Biochemist: Which surface of the target does the binder cover? The target is 2-amino-4-hydroxy-6-hydroxymethyldihydropteridine pyrophosphokinase from Sphingomonadales, and the binder is a 92-residue minibinder.

Target sequence: MSSRYLIALGSNRRHHAYGRPRDVVRAAMEELSALGTVLKRSEIFRTPPMGAAQRRFANAAAVLESEYDPMALLAAAKRMEREFGRRRGRRWGDRVLDVDIVLWSGGVWSGSALEIPHQDYRHRDFVLIPANRIAADWRDPIGGLSIRQLAARI

Starting binder: MTAEQVDEIMDFKKEFRREVKREGRKVSSEQMIEAAEEAMKQNGVNPEKAVKRFKELAEKGVPDKAMLHHVLVELVREGVSLRKFLKIVMSQ

Folding the sequences together gives this model.
């Protein structure tokens, strides 16, 4: 009936109502309880930007128990991103919040719209560091390594 | 569950919050469970299993906001009107 998910939250942009990226992540963490029971919440971390972005990220992780299956949860996460992502006067729709589904208690989800485990998380310190604080003994169902082991390798 | 059903639930949560605030109310998990039970009965659905589960979640300390999630998903799965649920809650 319900599933547990490891969720990654990220922001690198100021929001006109919520404030700094850290405030955006804090607000998103609060909104996760609308999607289920938040069993664990990491602290908010500031990490260096990835790729071409020059702004500092704010990142956190959560363990969420939800009635939503993976596709329903994806729909809810995308809706959260849209509701958080509005910037006054911006035409190009810069995203303020990222909500990623990292791991699922059901194991592997493989579909055209969604991959769980998240395809890129195994090398992302901004996912692994906060996840290690709250879900260190969760295991990647493909490679078998725990979050603790993955975090030690970065 | 479909993306349309997820949107229905999330739209309803916004309406629910607005209505509760407008009435100056605070809706407890007990009140949500009672309203869900009534809404299910009116829809011809036996509520016993769902109500037992909701009570167990409440006893474990599930916050009211998360309780609403559990209740709404169950109502949608059973085809029970969320508007009916709201009417019952607001009449308590």

Structural biologist: It covers two target helices, one bearing Glu31 and Ala34, the other Ala76 and Arg79, along with Thr37 on a strand and the loop holding Glu67 and Tyr68. The binder faces them mainly with its first and fourth helices. Every structure and outcome here is computed, with no binding measurements behind it.

Biochemist: The opening round changes binder Met10 to Ala, Lys65 to His and Arg77 to Phe. What happens?

Structural biologist: It comes out far behind the starting design, our baseline, in the prediction. No reliable pose emerges. Met10 normally rests on target Ala76 and Arg79, while Lys65 and Arg77 form salt bridges with target Glu31 and Glu67. Shrinking one side chain and removing two positive charges could each hurt.

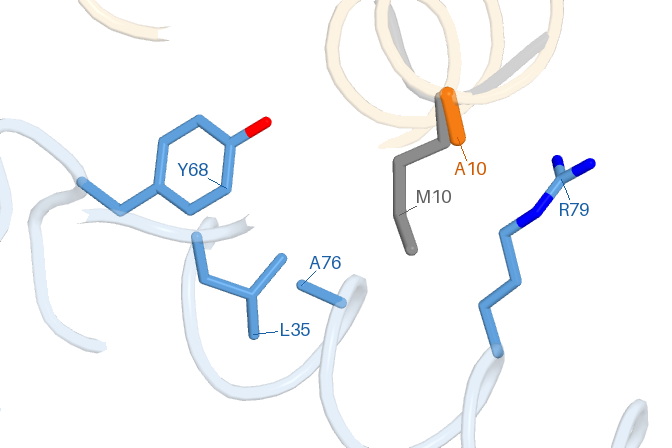
Binder Met10 to Ala near target Ala76 and Arg79, with the old side chain gray, the new one orange and target residues blue. Only one of the repeated predictions is pictured each time, with dashes for its possible hydrogen bonds; the discussion ignores those that don't recur across predictions.

Biochemist: And Met10 to Phe alone?

Structural biologist: That also lands far behind in the prediction. Phe still touches target Ala76 and Arg79, but the binder shifts: its Val6 leaves target Tyr68, and its Lys13 leaves target Ala34. A rigid ring probably fits here less easily than flexible methionine.

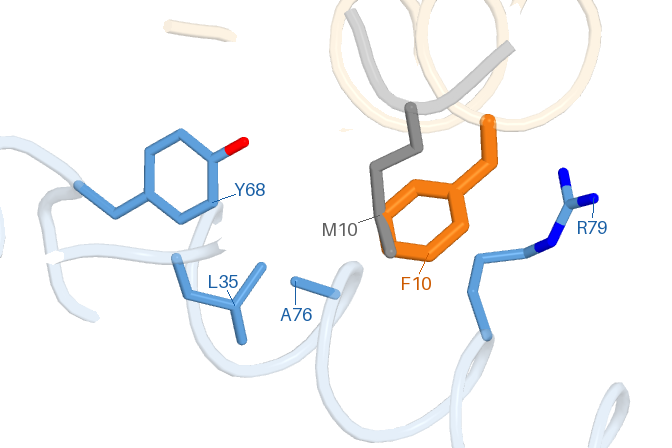
Binder Met10 to Phe beside target Ala76 and Arg79.

Biochemist: What about Lys65 to Arg, His69 to Phe and His70 to Tyr, all in the fourth helix?

Structural biologist: The prediction puts the trio far behind, with no dependable placement. In the baseline, His69 hydrogen bonds to the target backbone at Leu35 and Glu67, which Phe cannot do. His70 bonds to target Thr37 and Glu67, and Lys65 pairs with target Glu31. This round cannot separate the three effects.

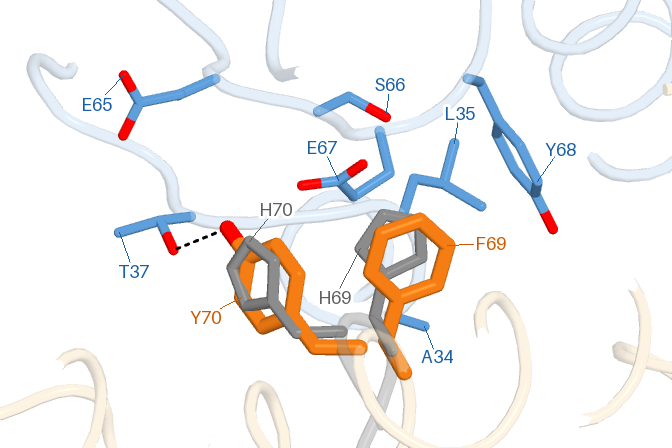
Binder His69 to Phe and His70 to Tyr near target Leu35, Thr37 and Glu67.

Biochemist: Next are Val6 to Gly, Arg53 to Tyr and Ala66 to Ser.

Structural biologist: They come out far behind in the prediction, and the pose is uncertain. Val6, in the first helix, sits against target Tyr68, Ala72, Ala75 and Ala76; glycine offers no side chain to cover that patch. Tyr cannot reproduce the salt bridge from third-helix Arg53 to target Glu67. Ala66 lies against target Thr37. Any of these changes may contribute.

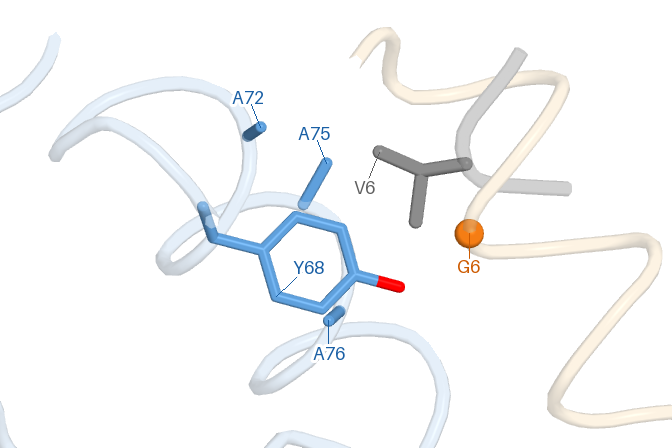
Binder Val6 to Gly facing target Tyr68, Ala72, Ala75 and Ala76.

Biochemist: How do Met10 to Pro and Asp11 to Asn fare?

Structural biologist: Far behind in the prediction, without a trustworthy pose. Proline tends to disrupt helices and lacks methionine's reach, while Asn removes the charge that pairs Asp11 with target Arg79. Either or both could be responsible.

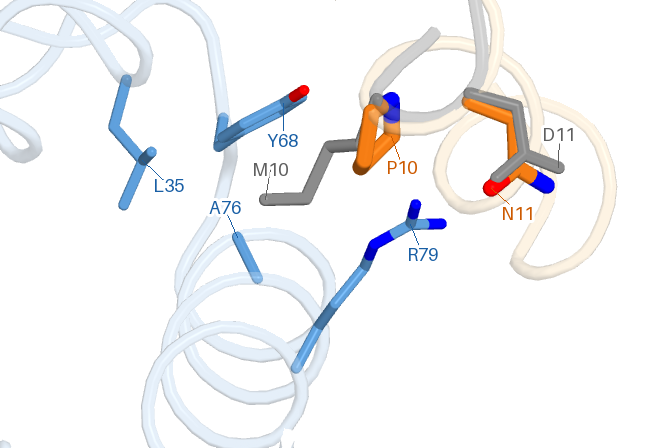
Binder Met10 to Pro and Asp11 to Asn, laid onto the earlier pose near target Ala76 and Arg79.

Biochemist: And His70 to Tyr by itself?

Structural biologist: It comes out ahead in the prediction and becomes the baseline. Tyr keeps the hydrogen bond to target Thr37 and the packing on Glu67, though it gives up the hydrogen bond to Glu67. Binder Arg53 gains one to target Ser2, and binder Lys65 slips off target Ser33. The larger ring may cover this site better while remaining able to hydrogen bond. So the earlier trio's setback probably involved its other mutations.

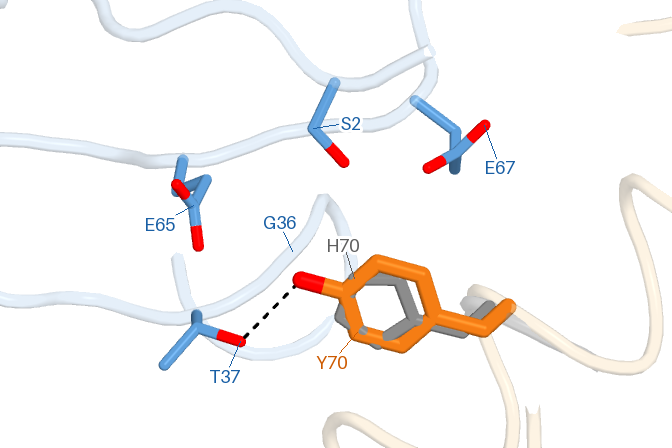
Binder His70 to Tyr near target Ser2, Thr37 and Glu67.

Biochemist: From there, what do Met10 to Phe, Lys13 to Arg and Tyr70 to Leu do?

Structural biologist: The combination falls behind in the prediction. Phe retains the contacts with target Ala76 and Arg79. Arg13 trades a backbone hydrogen bond at target Ala34 for a salt bridge with Glu31, which binder Arg17 loses. Leu cannot hydrogen bond to target Thr37 and only grazes the surface, and binder His69 loses its bond to target Leu35. The new contacts apparently don't compensate.

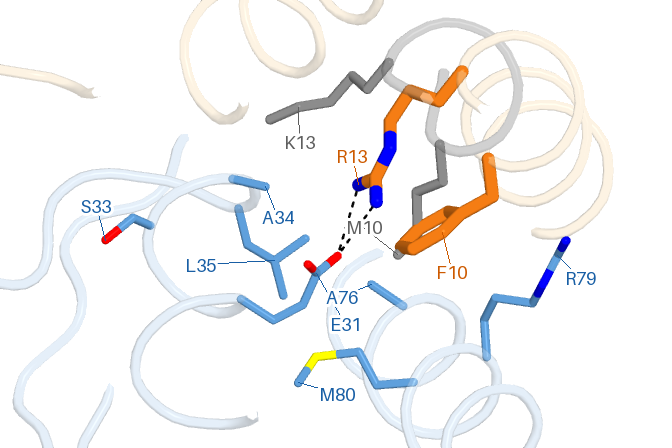
Binder Met10 to Phe and Lys13 to Arg near target Glu31, Ala34, Ala76 and Arg79.

Biochemist: Suppose Lys14 goes to Arg and Arg53 to Tyr.

Structural biologist: That pair finishes far behind in the prediction. In the baseline, Lys14 pairs with target Glu83 despite lying near positive Arg79, and Arg53 holds target Ser2 and Glu67. Neither replacement keeps a stable contact, and binder Asp7 loses its backbone hydrogen bond with target Arg79. Both variants with Tyr53 trail badly, but neither isolates it.

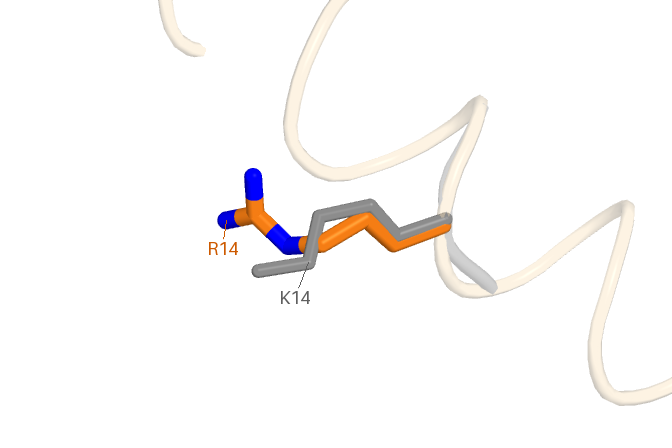
Binder Lys14 to Arg, with the old binder laid onto the new pose and no target residue close enough to draw.

Biochemist: What about Asp7 to Met with Tyr70 to Ala?

Structural biologist: In the prediction it drops far behind and finds no convincing pose. Asp7 forms baseline salt bridges with target Arg79 and Arg82, which uncharged Met cannot. Ala lacks both the ring that lies on target Glu67 and the means to bond with Thr37. Both helices plausibly lose a foothold.

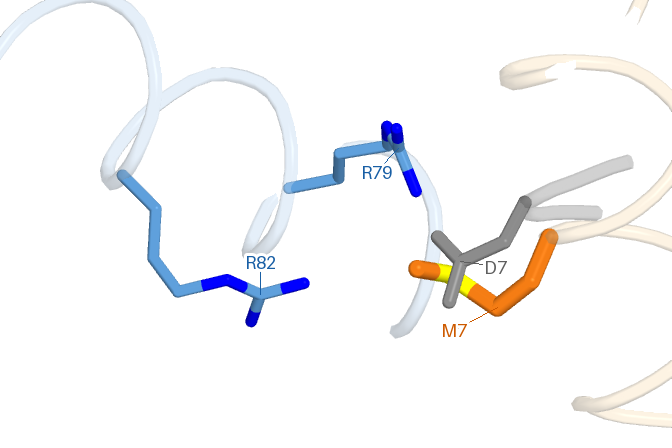
Binder Asp7 to Met near target Arg79 and Arg82.

Biochemist: And Ile9 to Trp, in the first helix?

Structural biologist: That single mutation comes out far behind in the prediction, leaving the placement unresolved. Ile9 only brushes target Tyr68, so lost contacts explain little. The bulky indole might crowd the interface or disturb the binder's own packing.

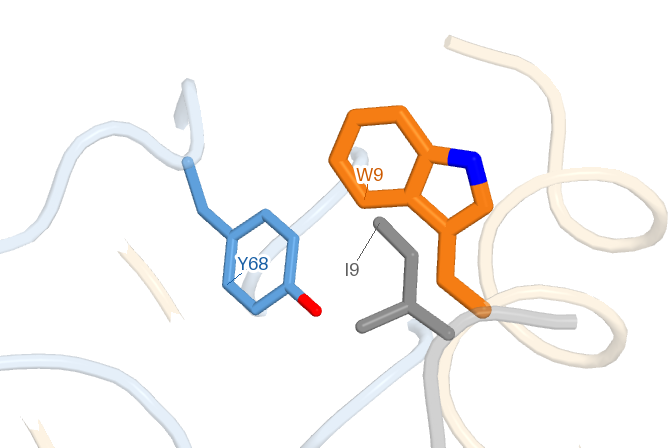
Binder Ile9 to Trp beside target Tyr68.

Biochemist: How about Val6 to Tyr and Arg77 to Lys?

Structural biologist: The prediction leaves them far behind, with no credible pose. Tyr may be too large for valine's place among target Tyr68 and the alanines. Lys keeps the charge, but is shorter and may not match Arg77's double hold on the side chain and backbone of target Glu67. Their shares are unknown.

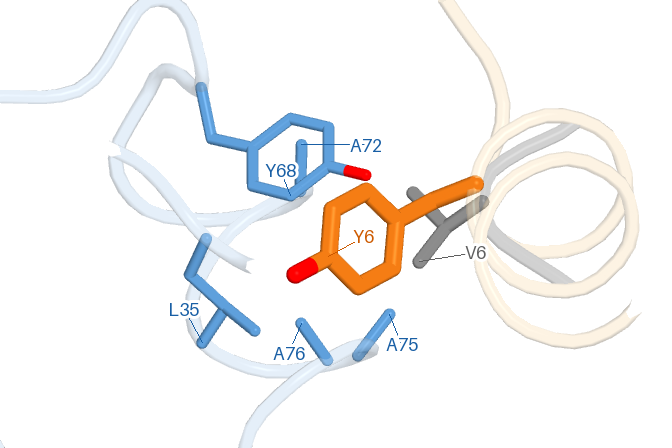
Binder Val6 to Tyr, laid onto the earlier pose near target Tyr68, Ala72, Ala75 and Ala76.

Biochemist: Now take Met40 to Leu and Ala66 to Ser.

Structural biologist: Together they come out ahead in the prediction, and both join the baseline. Ser66 stays against target Thr37, and its small polar side chain suits the exposed backbone nearby: it gains a hydrogen bond to target Gly36. Binder Lys65 also returns to target Ser33. Position 40, in the second helix, has no lasting target contact either way. The new bond is a plausible cause, but Leu40 could help within the binder.

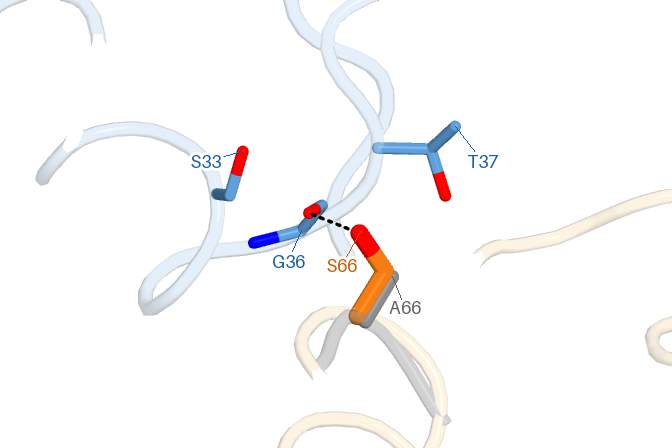
Binder Ala66 to Ser near target Ser33, Gly36 and Thr37.

Biochemist: What follows from Asp7 to Asn, Pro63 to Lys and Ser66 to Arg?

Structural biologist: This variant ends up far behind in the prediction, with no settled pose. Asn gives up the charge that pairs with target Arg79, and Arg may be too long for serine's spot by target Gly36. Pro63 hardly reaches target Thr37, but may shape its own loop. No single cause can be assigned.

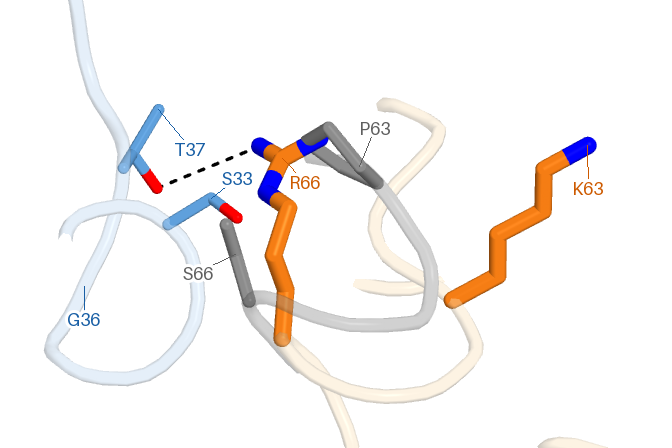
Binder Ser66 to Arg and Pro63 to Lys near target Ser33, Gly36 and Thr37.

Biochemist: And Lys13 to Gln, Glu78 to Asn and Val80 to Ile?

Structural biologist: These move ahead in the prediction, so all three are carried forward. Gln13 keeps the hydrogen bond to the backbone of target Ala34, which needs no charge, but loses the packing there. Binder His69 loses a hydrogen bond to target Ser66. Position 78, in the fourth helix, and position 80, in a loop, make no persistent target contact before or after. The contacts don't explain the gain.

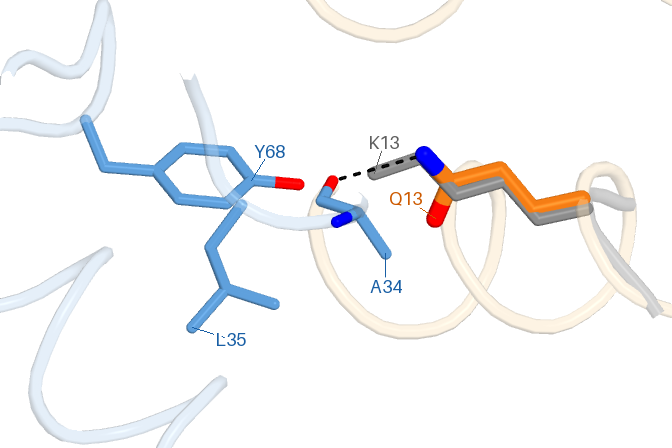
Binder Lys13 to Gln near target Ala34, Leu35 and Tyr68.

Biochemist: What does Arg17 to Lys do?

Structural biologist: It comes out about level in the prediction, so the baseline stays. The salt bridge from this first-helix position to target Glu31 disappears, while binder Tyr70 gains a backbone hydrogen bond at target Thr37. The bridge may be dispensable, or the changes may offset.

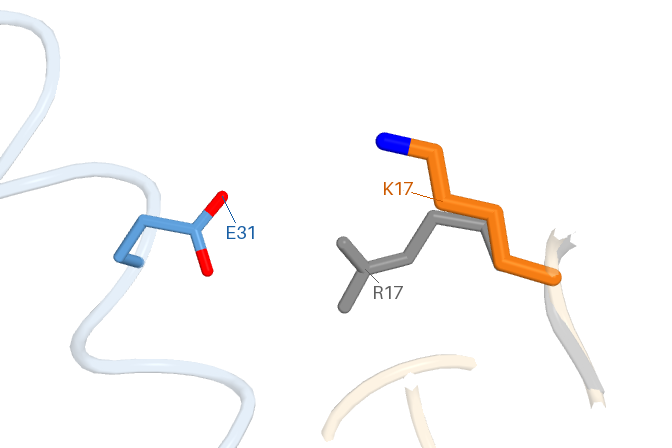
Binder Arg17 to Lys near target Glu31.

Biochemist: And Ala3 to Ile?

Structural biologist: The prediction shows roughly a tie, and Ala stays. Near the start of the first helix, Ala only skims target Ala75, whereas Ile packs against it. Extra nonpolar contact at this edge seems to add little.

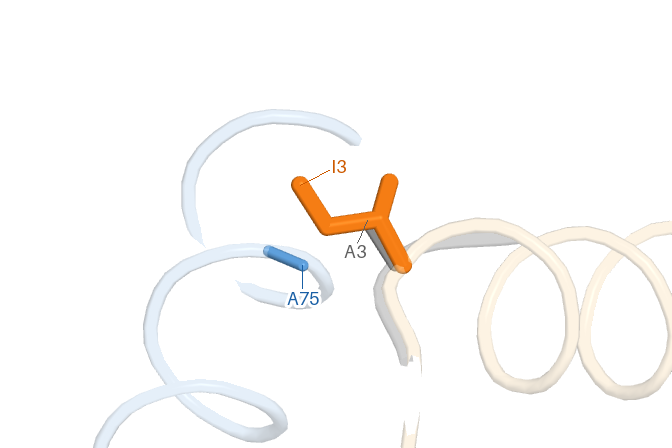
Binder Ala3 to Ile beside target Ala75.

Biochemist: What about Lys65 to Thr?

Structural biologist: It runs about even with the baseline in the prediction and is not kept. Short, neutral Thr loses the salt bridge to target Glu31 and most of the contact with Ser33 and Ala34. Binder Tyr70 gains a hydrogen bond to the backbone of target Glu65, perhaps compensating.

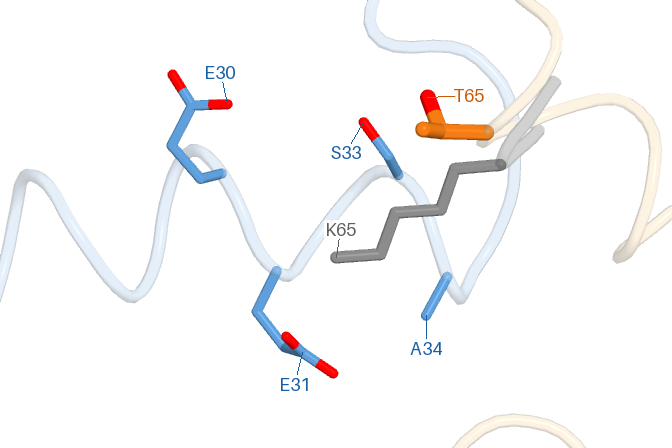
Binder Lys65 to Thr near target Glu31, Ser33 and Ala34.

Biochemist: Which design is best overall?

Structural biologist: The one carrying Lys13 to Gln, Met40 to Leu, Ala66 to Ser, His70 to Tyr, Glu78 to Asn and Val80 to Ile. It comes out far ahead of the start in the prediction, with a confidently modelled interface.

Final binder: MTAEQVDEIMDFQKEFRREVKREGRKVSSEQMIEAAEEALKQNGVNPEKAVKRFKELAEKGVPDKSMLHYVLVELVRNGISLRKFLKIVMSQ

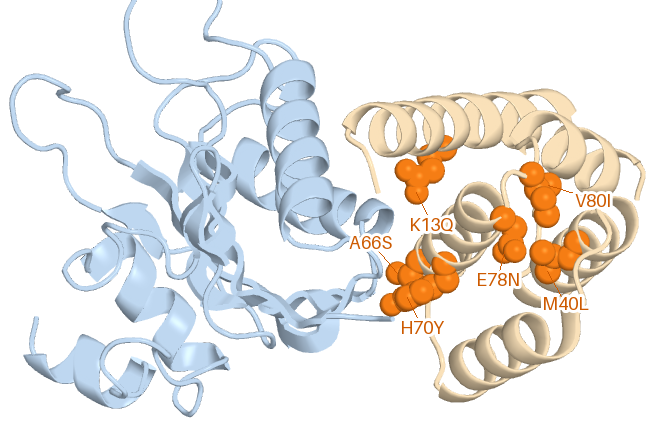
The final complex, with the target pale blue, the binder pale orange and side chains that differ from the start as orange spheres.

Biochemist: So what does this target want from a binder?

Structural biologist: On the first helix, the predictions favor compact Val6 and flexible Met10 over the target's Tyr68 and alanine patch, acidic Asp7 and Asp11 facing target Arg79, and a hydrogen bond donor such as Gln13 at the Ala34 backbone. On the fourth, they favor small, polar Ser66 by target Gly36, His69 bonding to the target backbone, and a polar aromatic, Tyr70, by Thr37. Binder Arg53 and Arg77 supply positive charge around target Glu67. Most of these preferences rest on combined mutations, so they are tentative.

The predictions tolerate a larger side chain at binder position 3 and the loss of either salt bridge to target Glu31, taken singly. They most directly disfavor Trp at binder position 9 and Phe at 10 and, less certainly, removing the charges that face target Arg79 and Glu67.